Mutations in a minibinder against a DUF1553 domain-containing protein

The starting design is an 83-residue helical minibinder that rests its third and fourth helices on a DUF1553 domain-containing protein from Planctomycetales, shown here as what may be a single domain. All structures and binding outcomes below are computed; none has been measured.

Target: MKERTKDNPIANASNRILMATNDNSKAVETAYLTIFSRLPSKRELKHFQQRLQQSTGRKRSNAMNDLFWILLNSTEFSWNH

Starting design: SEEEDIDRIIDEAFADPDVQEALRMAGMSGKDVEKMKKKERKRLKKAIKLAIKRMGPSPSVRELLKLLIIMTLIFKAKKILNN

This is the structural model for those sequences.
């Protein structure tokens, strides 16, 4: 089932980041800064850069969306900030 | 100043209708919201400064950061609601 981008703020944010930059490291760093208030580690950055690099078009948008969902559902985010 | 611009980004994110609705649905009073806003401002100031430095200052980056803050606030409110 396809969710509308307008009704899903995470998908909207993912698309906006990918439109704002072609640099995958900047995209991943911005997500971490916004969600965790820190930069990703070298391992975290490499991991998500590879996932974005291996994806194109809609798959790339979905990979960025998956990144947000992973971070937002993580134990680190679940800690009351 | 840059600090004032960052504060405005955060203020605008909290003023977003979708954020306000999500916070209301989570049962947060105006006092609760102001307390959360004070805590989040402290947390987000450093992060937003660093993001602007890496992405460059521009209206489009400003809007992107505001959208990202809105997203996190809605998600936090939904976690509170489901508590």
């Amino acid at each position: 089932m396809k969710e509308r981008t307008k009704d899903n703020p995470i998908a909207n944010a993912s698309n906006r980041i990918l439109m704002a930059t072609n640099d995958n490291s900047k995209a991943v760093e911005t997500a971490y800064l916004t969600i965790f208030s820190r930069l990703p580690s070298k391992r975290e950055l490499k991991h998500f850069q590879q996932r974005l690099q291996q994806s194109t078009g809609r798959k790339r948008s979905n990979a960025m969306n998956d990144l947000f969902w992973i971070l937002l559902n993580s134990t680190e985010f679940s800690w009351n900030h | 100043s840059e600090e004032e611009d960052i504060d405005r980004i955060i203020d605008e994110a909290f003023a977003d209708p979708d954020v306000q609705e999500a916070l209301r649905m989570a049962g947060m009073s105006g006092k609760d919201v102001e307390k959360m806003k004070k805590k989040e401002r402290k947390r987000l100031k450093k992060a937003i400064k660093l993001a602007i430095k890496r992405m460059g200052p521009s209206p489009s980056v400003r809007e992107l950061l505001k959208l990202l803050i809105i997203m996190t606030l809605i998600f936090k409110a939904k976690k509170i609601l489901n508590n």

The binder's fourth helix lays Leu64, Leu67, Leu68, Met71, Thr72 and Phe75 on a largely hydrophobic target surface that includes Ile10, Ile17, Phe68, Trp69 and Leu72. Its third helix runs past target Leu33 and Ser37, and binder Arg54 forms a salt bridge with target Glu29. Mutations always refer to the binder. Each mutant is made from, and compared with, the best design so far, called the incumbent.

The first mutant, Thr72Phe/Lys79Leu, replaces a threonine lying on target Ile35 and a lysine hydrogen-bonded to target Ser78. Predicted affinity is about the same, and the starting design remains the incumbent. The phenylalanine reaches target Leu72 and Phe77 while the leucine finds no steady partner, so new packing may simply offset lost contacts.

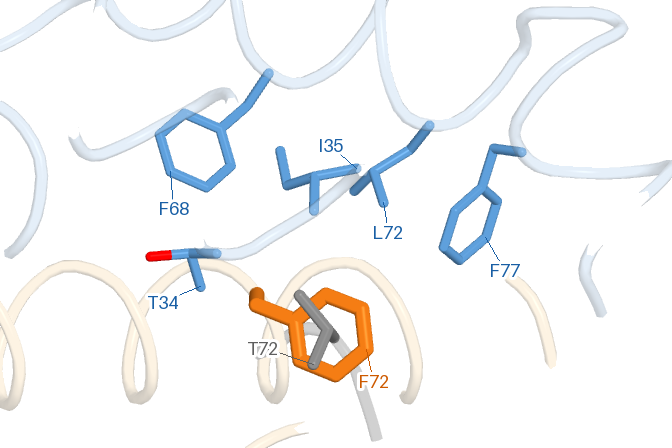
Thr72Phe near target Ile35, Leu72 and Phe77, with the old side chain gray, the new one orange and target residues blue. These views use one predicted model apiece and draw its polar contacts as dashes; the text goes by what most predictions agree on, which may be fewer bonds.

Leu67Gln/Thr72Asp alters residues that pack against target Arg16 and Ile35, respectively. Predicted affinity falls. The mutant cannot be placed reliably, but a charge beside the nonpolar Ile35 and the loss of leucine packing are both plausible costs.

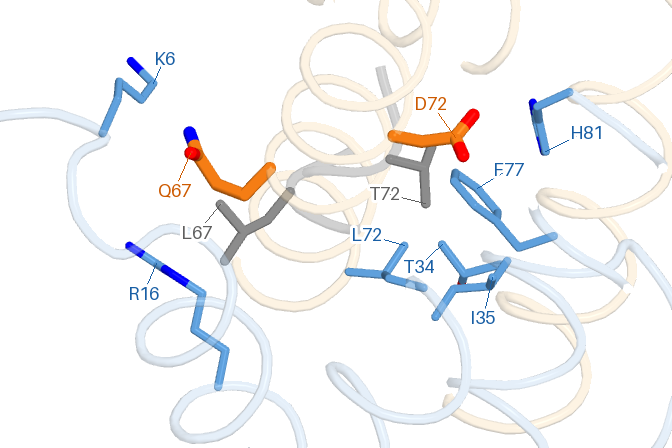
Leu67Gln and Thr72Asp with target Arg16, Thr34 and Ile35.

Leu50Ala/Arg54Lys/Met55Leu changes third-helix residues that touch, in turn, target Leu33, Glu29 and Leu39, and Thr21 and Lys26. Predicted binding holds level, and the mutant is not kept. Ala50 and Lys54 only graze the target, while Leu55 meets its Lys26 and Thr30. The original salt bridge appears dispensable in this combination.

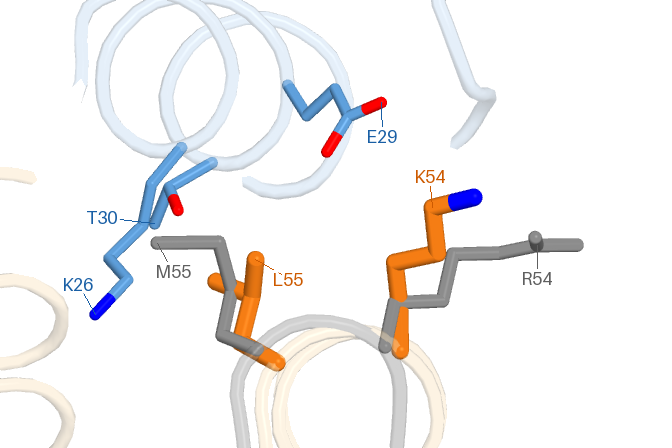
Met55Leu and Arg54Lys near target Lys26, Glu29 and Thr30, with the old binder laid onto the new pose.

Met71Lys replaces a side chain nestled among target Ile10, Ala13, Phe68 and Leu72. The mutation is predicted to diminish binding. No dependable pose emerges; in this setting, the lysine's charge may be buried without adequate partners.

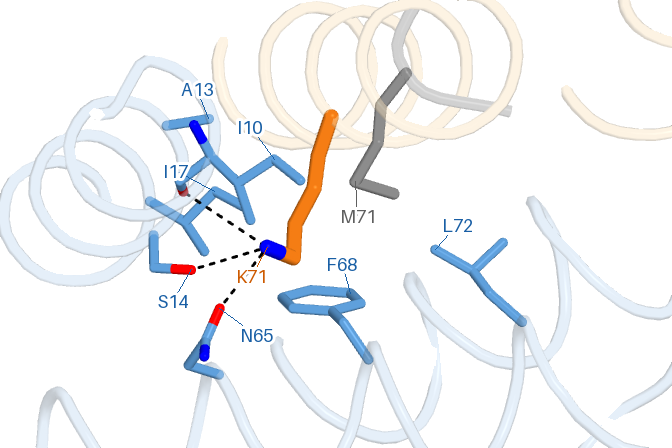
Met71Lys among target Ile10, Ala13, Phe68 and Leu72.

Leu50Tyr puts an aromatic ring where leucine lies against target Leu33. The result is a predicted loss. The binding mode is uncertain, leaving no contacts to explain it.

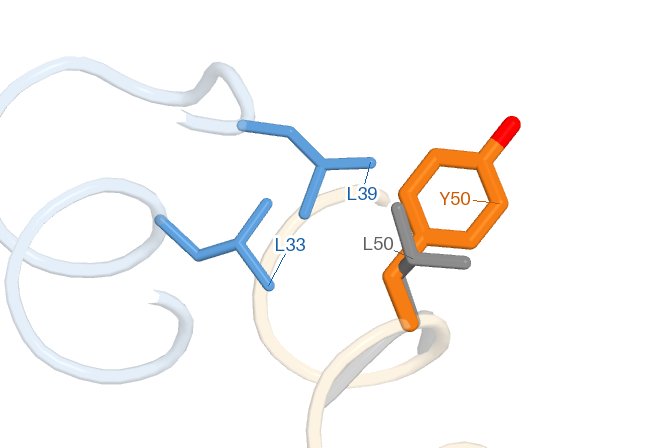
Leu50Tyr beside target Leu33 and Leu39.

In Lys39Tyr/Leu50Tyr/Arg54Tyr, the same mutation joins changes to a lysine that brushes target Asn80 and His81 and to the arginine paired with target Glu29. Predicted affinity hardly moves, and the incumbent stays. Tyr54 hydrogen-bonds to Glu29 and packs against target Leu39, whereas the other tyrosines make no lasting contact. Tyr50 is therefore tolerated in some company, and a neutral donor can apparently serve Glu29.

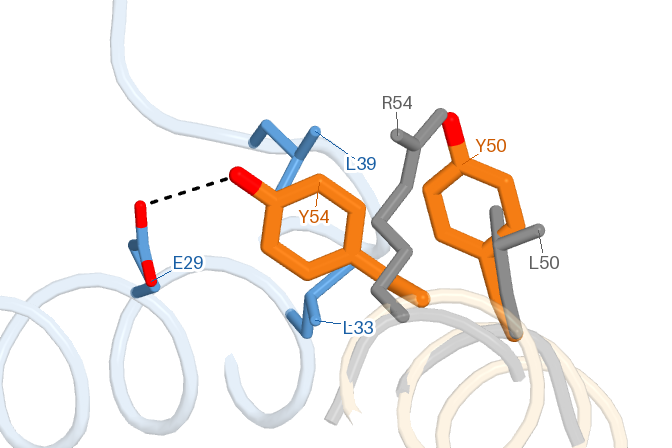
Arg54Tyr and Leu50Tyr near target Glu29, Leu33 and Leu39, with the old binder laid onto the new pose.

Leu50Tyr/Met71Ile/Phe75Leu alters the contact with target Leu33, the methionine by target Phe68, and the ring lying on target Trp69 and Leu72. Predicted affinity drops, and the pose is unresolved. Since Leu50Tyr alone also gives a predicted loss, the effect of the other mutations is unclear.

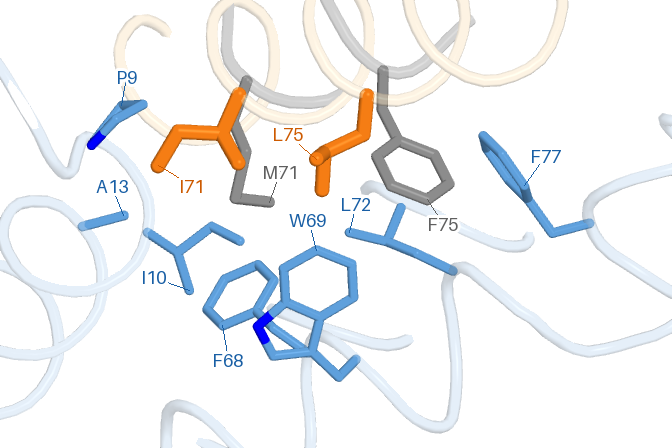
Met71Ile and Phe75Leu with target Ile10, Phe68, Trp69 and Leu72.

Glu40Lys/Leu64His/Met71Lys combines the lysine at 71 with changes to a glutamate skimming target His81 and a leucine against target Arg16 and Ile17. A large predicted loss follows, with no trustworthy pose. Making the fourth helix polar at both 64 and 71 may be too much for this surface, although the charge reversal could contribute.

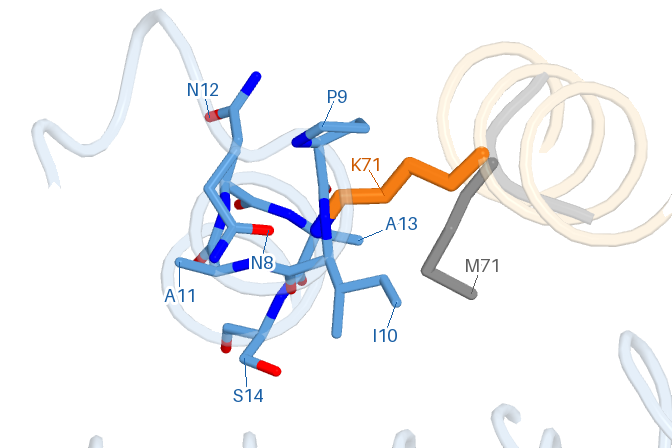
Met71Lys near target Ile10, Ala13 and Ser14, with the mutant laid onto the earlier design's pose.

Ala47Leu/Leu50Tyr/Leu64Val changes residues resting on target Ser37, on Leu33, and on Arg16 and Ile17. The set is predicted to diminish binding. Its placement is uncertain; valine may have too little reach, but Tyr50 again confounds the reading.

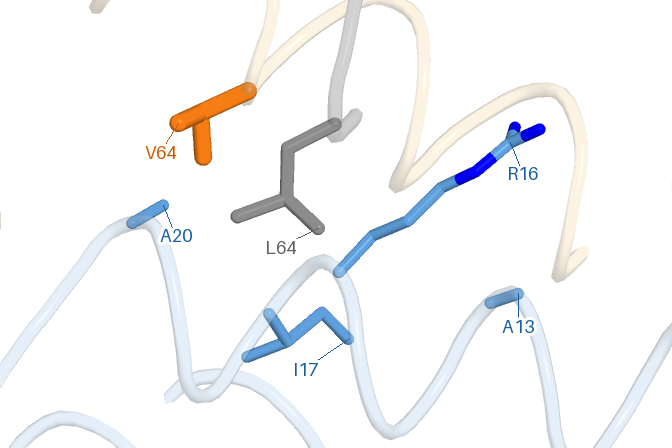
Leu64Val near target Arg16, Ile17 and Ala20.

Lys39Tyr/Arg43Tyr/Ala47Glu replaces basic residues near target His81 and the alanine against target Ser37. Predicted affinity falls here too. Without a credible pose, crowding by the glutamate in place of a small alanine is only a conjecture.

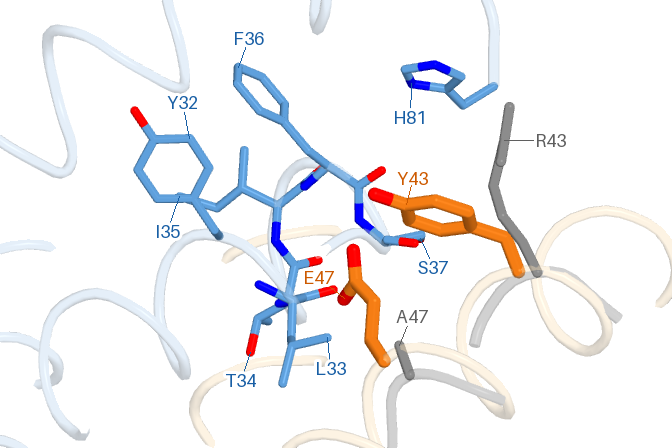
Arg43Tyr and Ala47Glu near target Ser37 and His81, with the mutant laid onto the earlier design's pose.

Met71Asn puts a short amide in place of the methionine between target Ile10 and Phe68. This brings a predicted loss and no settled binding mode. Asparagine probably lacks the long nonpolar stretch needed to cover these residues.

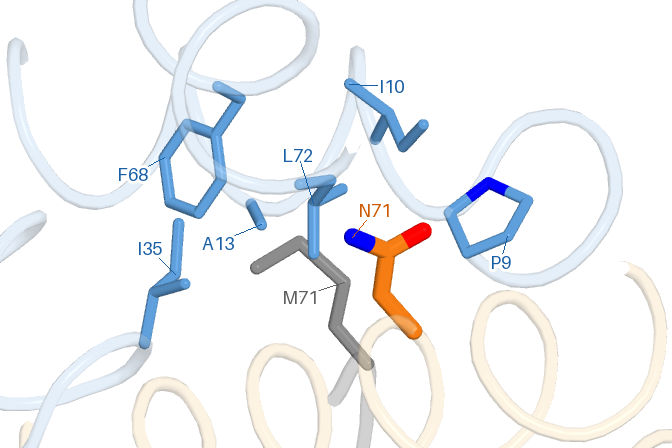
Met71Asn with target Ile10, Ala13, Phe68 and Leu72.

Met71Trp/Phe75Tyr enlarges that methionine and the phenylalanine on target Trp69 and Leu72. Predicted affinity declines. The pose is again doubtful, and the rigid indole or the added hydroxyl may be hard to accommodate.

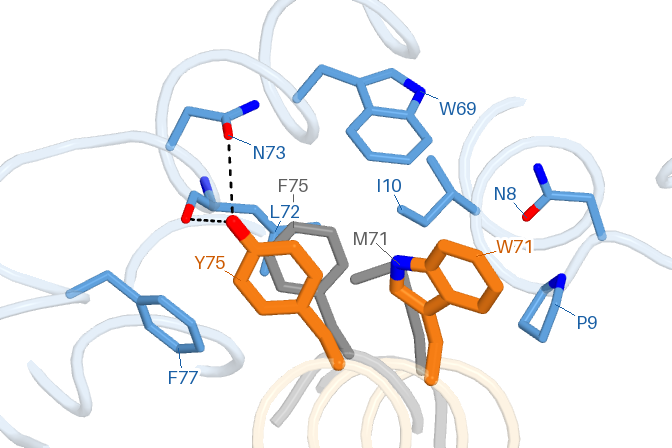
Met71Trp and Phe75Tyr near target Ile10, Trp69 and Leu72.

Ala22Met/Met55Tyr changes a second-helix alanine with no steady target contact and the methionine on target Thr21 and Lys26. Predicted affinity rises sharply, and this mutant becomes the incumbent. Met22 reaches target Pro9, and Tyr55 lies along Lys26 while hydrogen-bonding to target Glu29. Binder Asp16 also pairs with target Arg16, and binder Asp18 engages target Pro9 and Asn12. The gain plausibly comes from securing both ends of the interface, though neither mutation is tested alone.

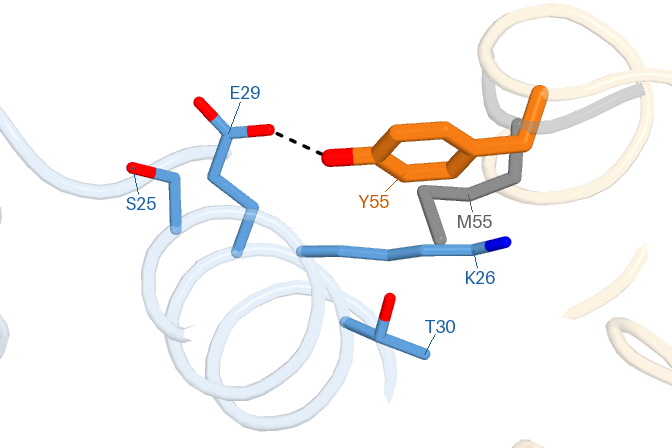
Met55Tyr with target Lys26 and Glu29, with the old binder laid onto the new pose.

Arg43Phe/Leu64Phe/Met71Phe is made on this new background. Here Arg43 hydrogen-bonds to the backbone of target Thr34 and Ile35, Leu64 touches target Thr21, Lys26 and Thr30, and Met71 touches target Ala13, Ser14, Ile17, Asn65 and Phe68. The predicted loss is large. All the new rings find packing, with Phe71 spanning target Ile10 to Leu72, but the arginine's hydrogen bonds vanish and binder Phe75 leaves target Phe68. Extra hydrophobic contact seems not to guarantee a better fit.

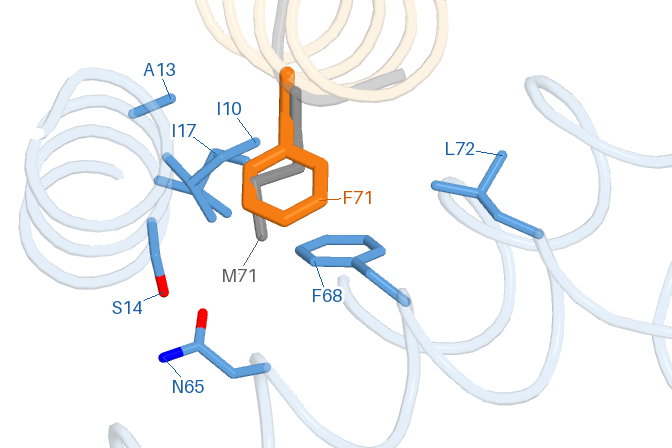
Met71Phe among target Ile10, Ile17, Phe68 and Leu72.

Leu64Phe/Leu67Glu replaces the leucine by target Thr21 and the one on target Arg16 and Ile17. Predicted affinity falls steeply, and no reliable pose remains. Although glutamate could in principle pair with Arg16, both mutants with a polar residue at 67 fare poorly, suggesting that nonpolar packing matters more there.

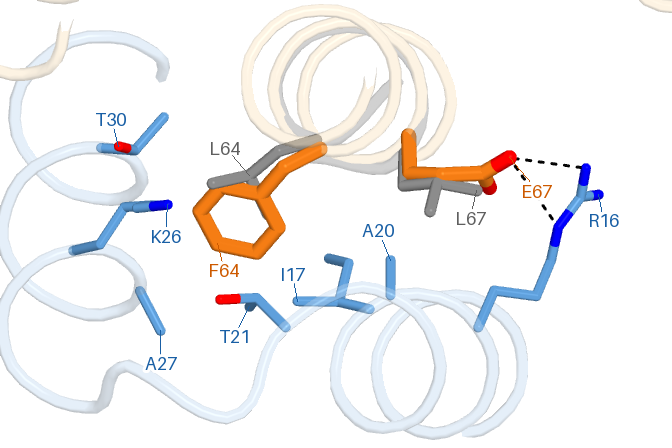
Leu64Phe and Leu67Glu with target Arg16, Ile17, Thr21 and Thr30.

Arg54Leu/Tyr55Arg/Met71Ile changes both partners of target Glu29 and the methionine beside target Ser14 and Asn65. The combination is predicted to diminish binding greatly. Arg55 takes over the salt bridge and Leu54 keeps target Leu39, but Ile71 touches only target Ile10, Ala13 and Phe68. Its shorter, branched side chain may underfill the site, and losing the tyrosine may add to the cost.

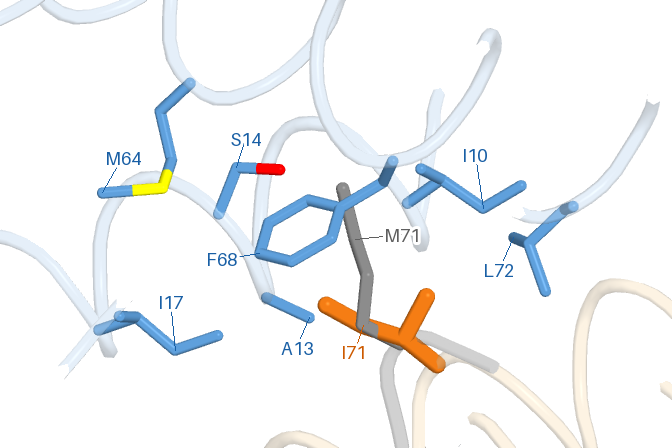
Met71Ile near target Ile10, Ala13, Ile17 and Phe68.

Leu68Ile reshapes a residue that contacts target Ile17, Thr30, Ala31 and Phe68. There is a predicted gain, and the mutation is carried forward. The binder shifts, with Ile68 on target Thr30 and Leu33, and binder Asp18 bonding to target Thr5 and Arg16. Because Ile68 itself touches less, the benefit may lie in how the whole binder settles.

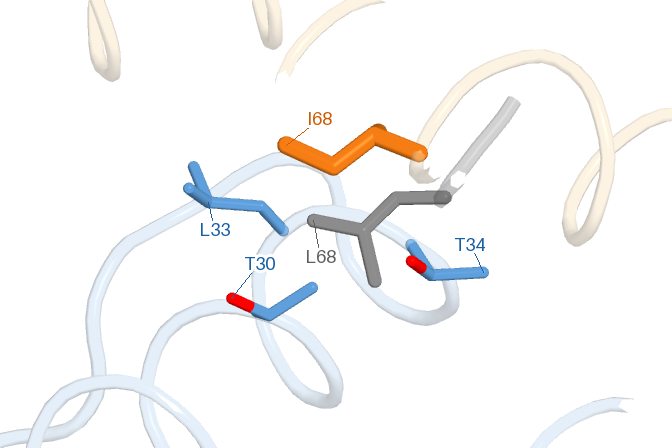
Leu68Ile by target Thr30, Leu33 and Thr34, with the old binder laid onto the new pose.

Thr72Ile removes a hydroxyl from a residue that now hydrogen-bonds to the backbone of target Thr34. Predicted affinity is essentially unchanged, so threonine stays. The pose moves again, and the isoleucine packs against target Thr34, Ile35 and Phe68, apparently trading polar contacts for packing of similar worth.

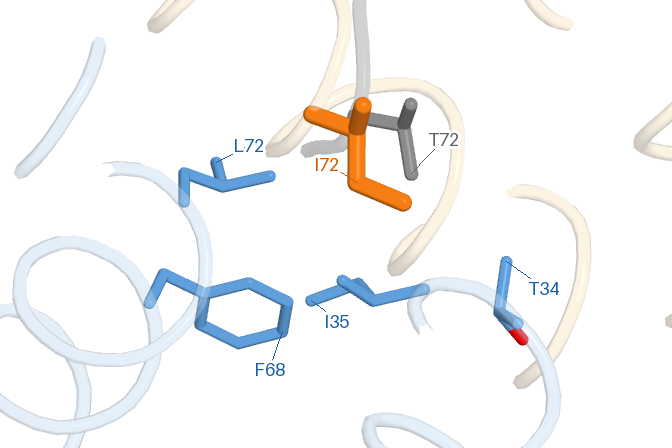
Thr72Ile with target Thr34, Ile35 and Phe68, with the old binder laid onto the new pose.

Met71Lys/Ile74Val/Phe75Met acts where Met71 now touches target Ala13, Ile17 and Thr34, Ile74 touches target Thr5 and Pro9, and Phe75 covers a broad patch including target Ile10, Phe68 and Leu72. The set is predicted to boost binding and is adopted. In a shifted pose, Lys71 runs along target Ala13, Ile17 and Phe68 and hydrogen-bonds to target Ser14, Asn65 and the Ile10 backbone. Val74 meets Ile10, and Met75 lies on target Asn65, Trp69 and Leu72. The same lysine gives a predicted loss in the starting design, so the slimmer neighbours or the earlier mutations may be what lets its amine find partners.

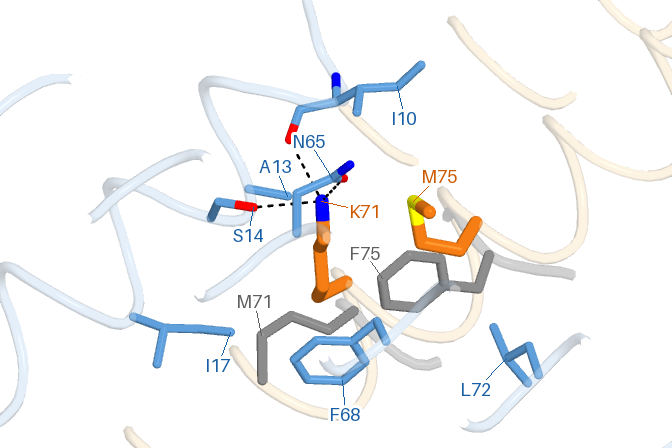
Met71Lys and Phe75Met among target Ile10, Ser14, Asn65, Phe68 and Leu72, with the old binder laid onto the new pose.

This last mutant is the best overall, carrying Ala22Met/Met55Tyr/Leu68Ile/Met71Lys/Ile74Val/Phe75Met. Its interface is modelled with confidence, and its predicted affinity is far above that of the starting design.

Final design: SEEEDIDRIIDEAFADPDVQEMLRMAGMSGKDVEKMKKKERKRLKKAIKLAIKRYGPSPSVRELLKLIIIKTLVMKAKKILNN

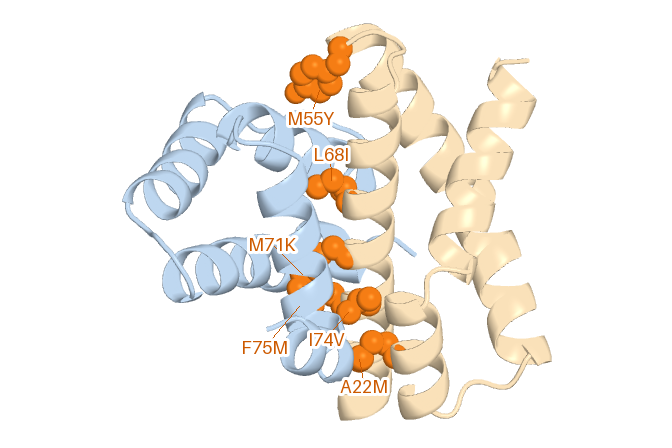
The final complex, with the target pale blue, the binder pale orange and side chains that differ from the start as orange spheres.

The predictions favor a binder whose fourth helix carries the interface with aliphatic side chains: leucines at 64 and 67 by target Thr21, Arg16 and Ile17, isoleucine at 68 by target Thr30, and valine at 74 and methionine at 75 by target Ile10 and Trp69. Position 71 suits a long, flexible, unbranched residue, with lysine favored only in a setting where it reaches target Ser14 and Asn65. At the edges, they favor Met22 on target Pro9 together with Tyr55 on target Lys26 and Glu29, supported by binder aspartates facing target Arg16. Positions 54 and 72 appear more permissive. Best avoided are polar residues at 67, short or aromatic residues at 71, replacements for Leu64, and tyrosine alone at 50, although much of this evidence comes from combined mutations or uncertain poses.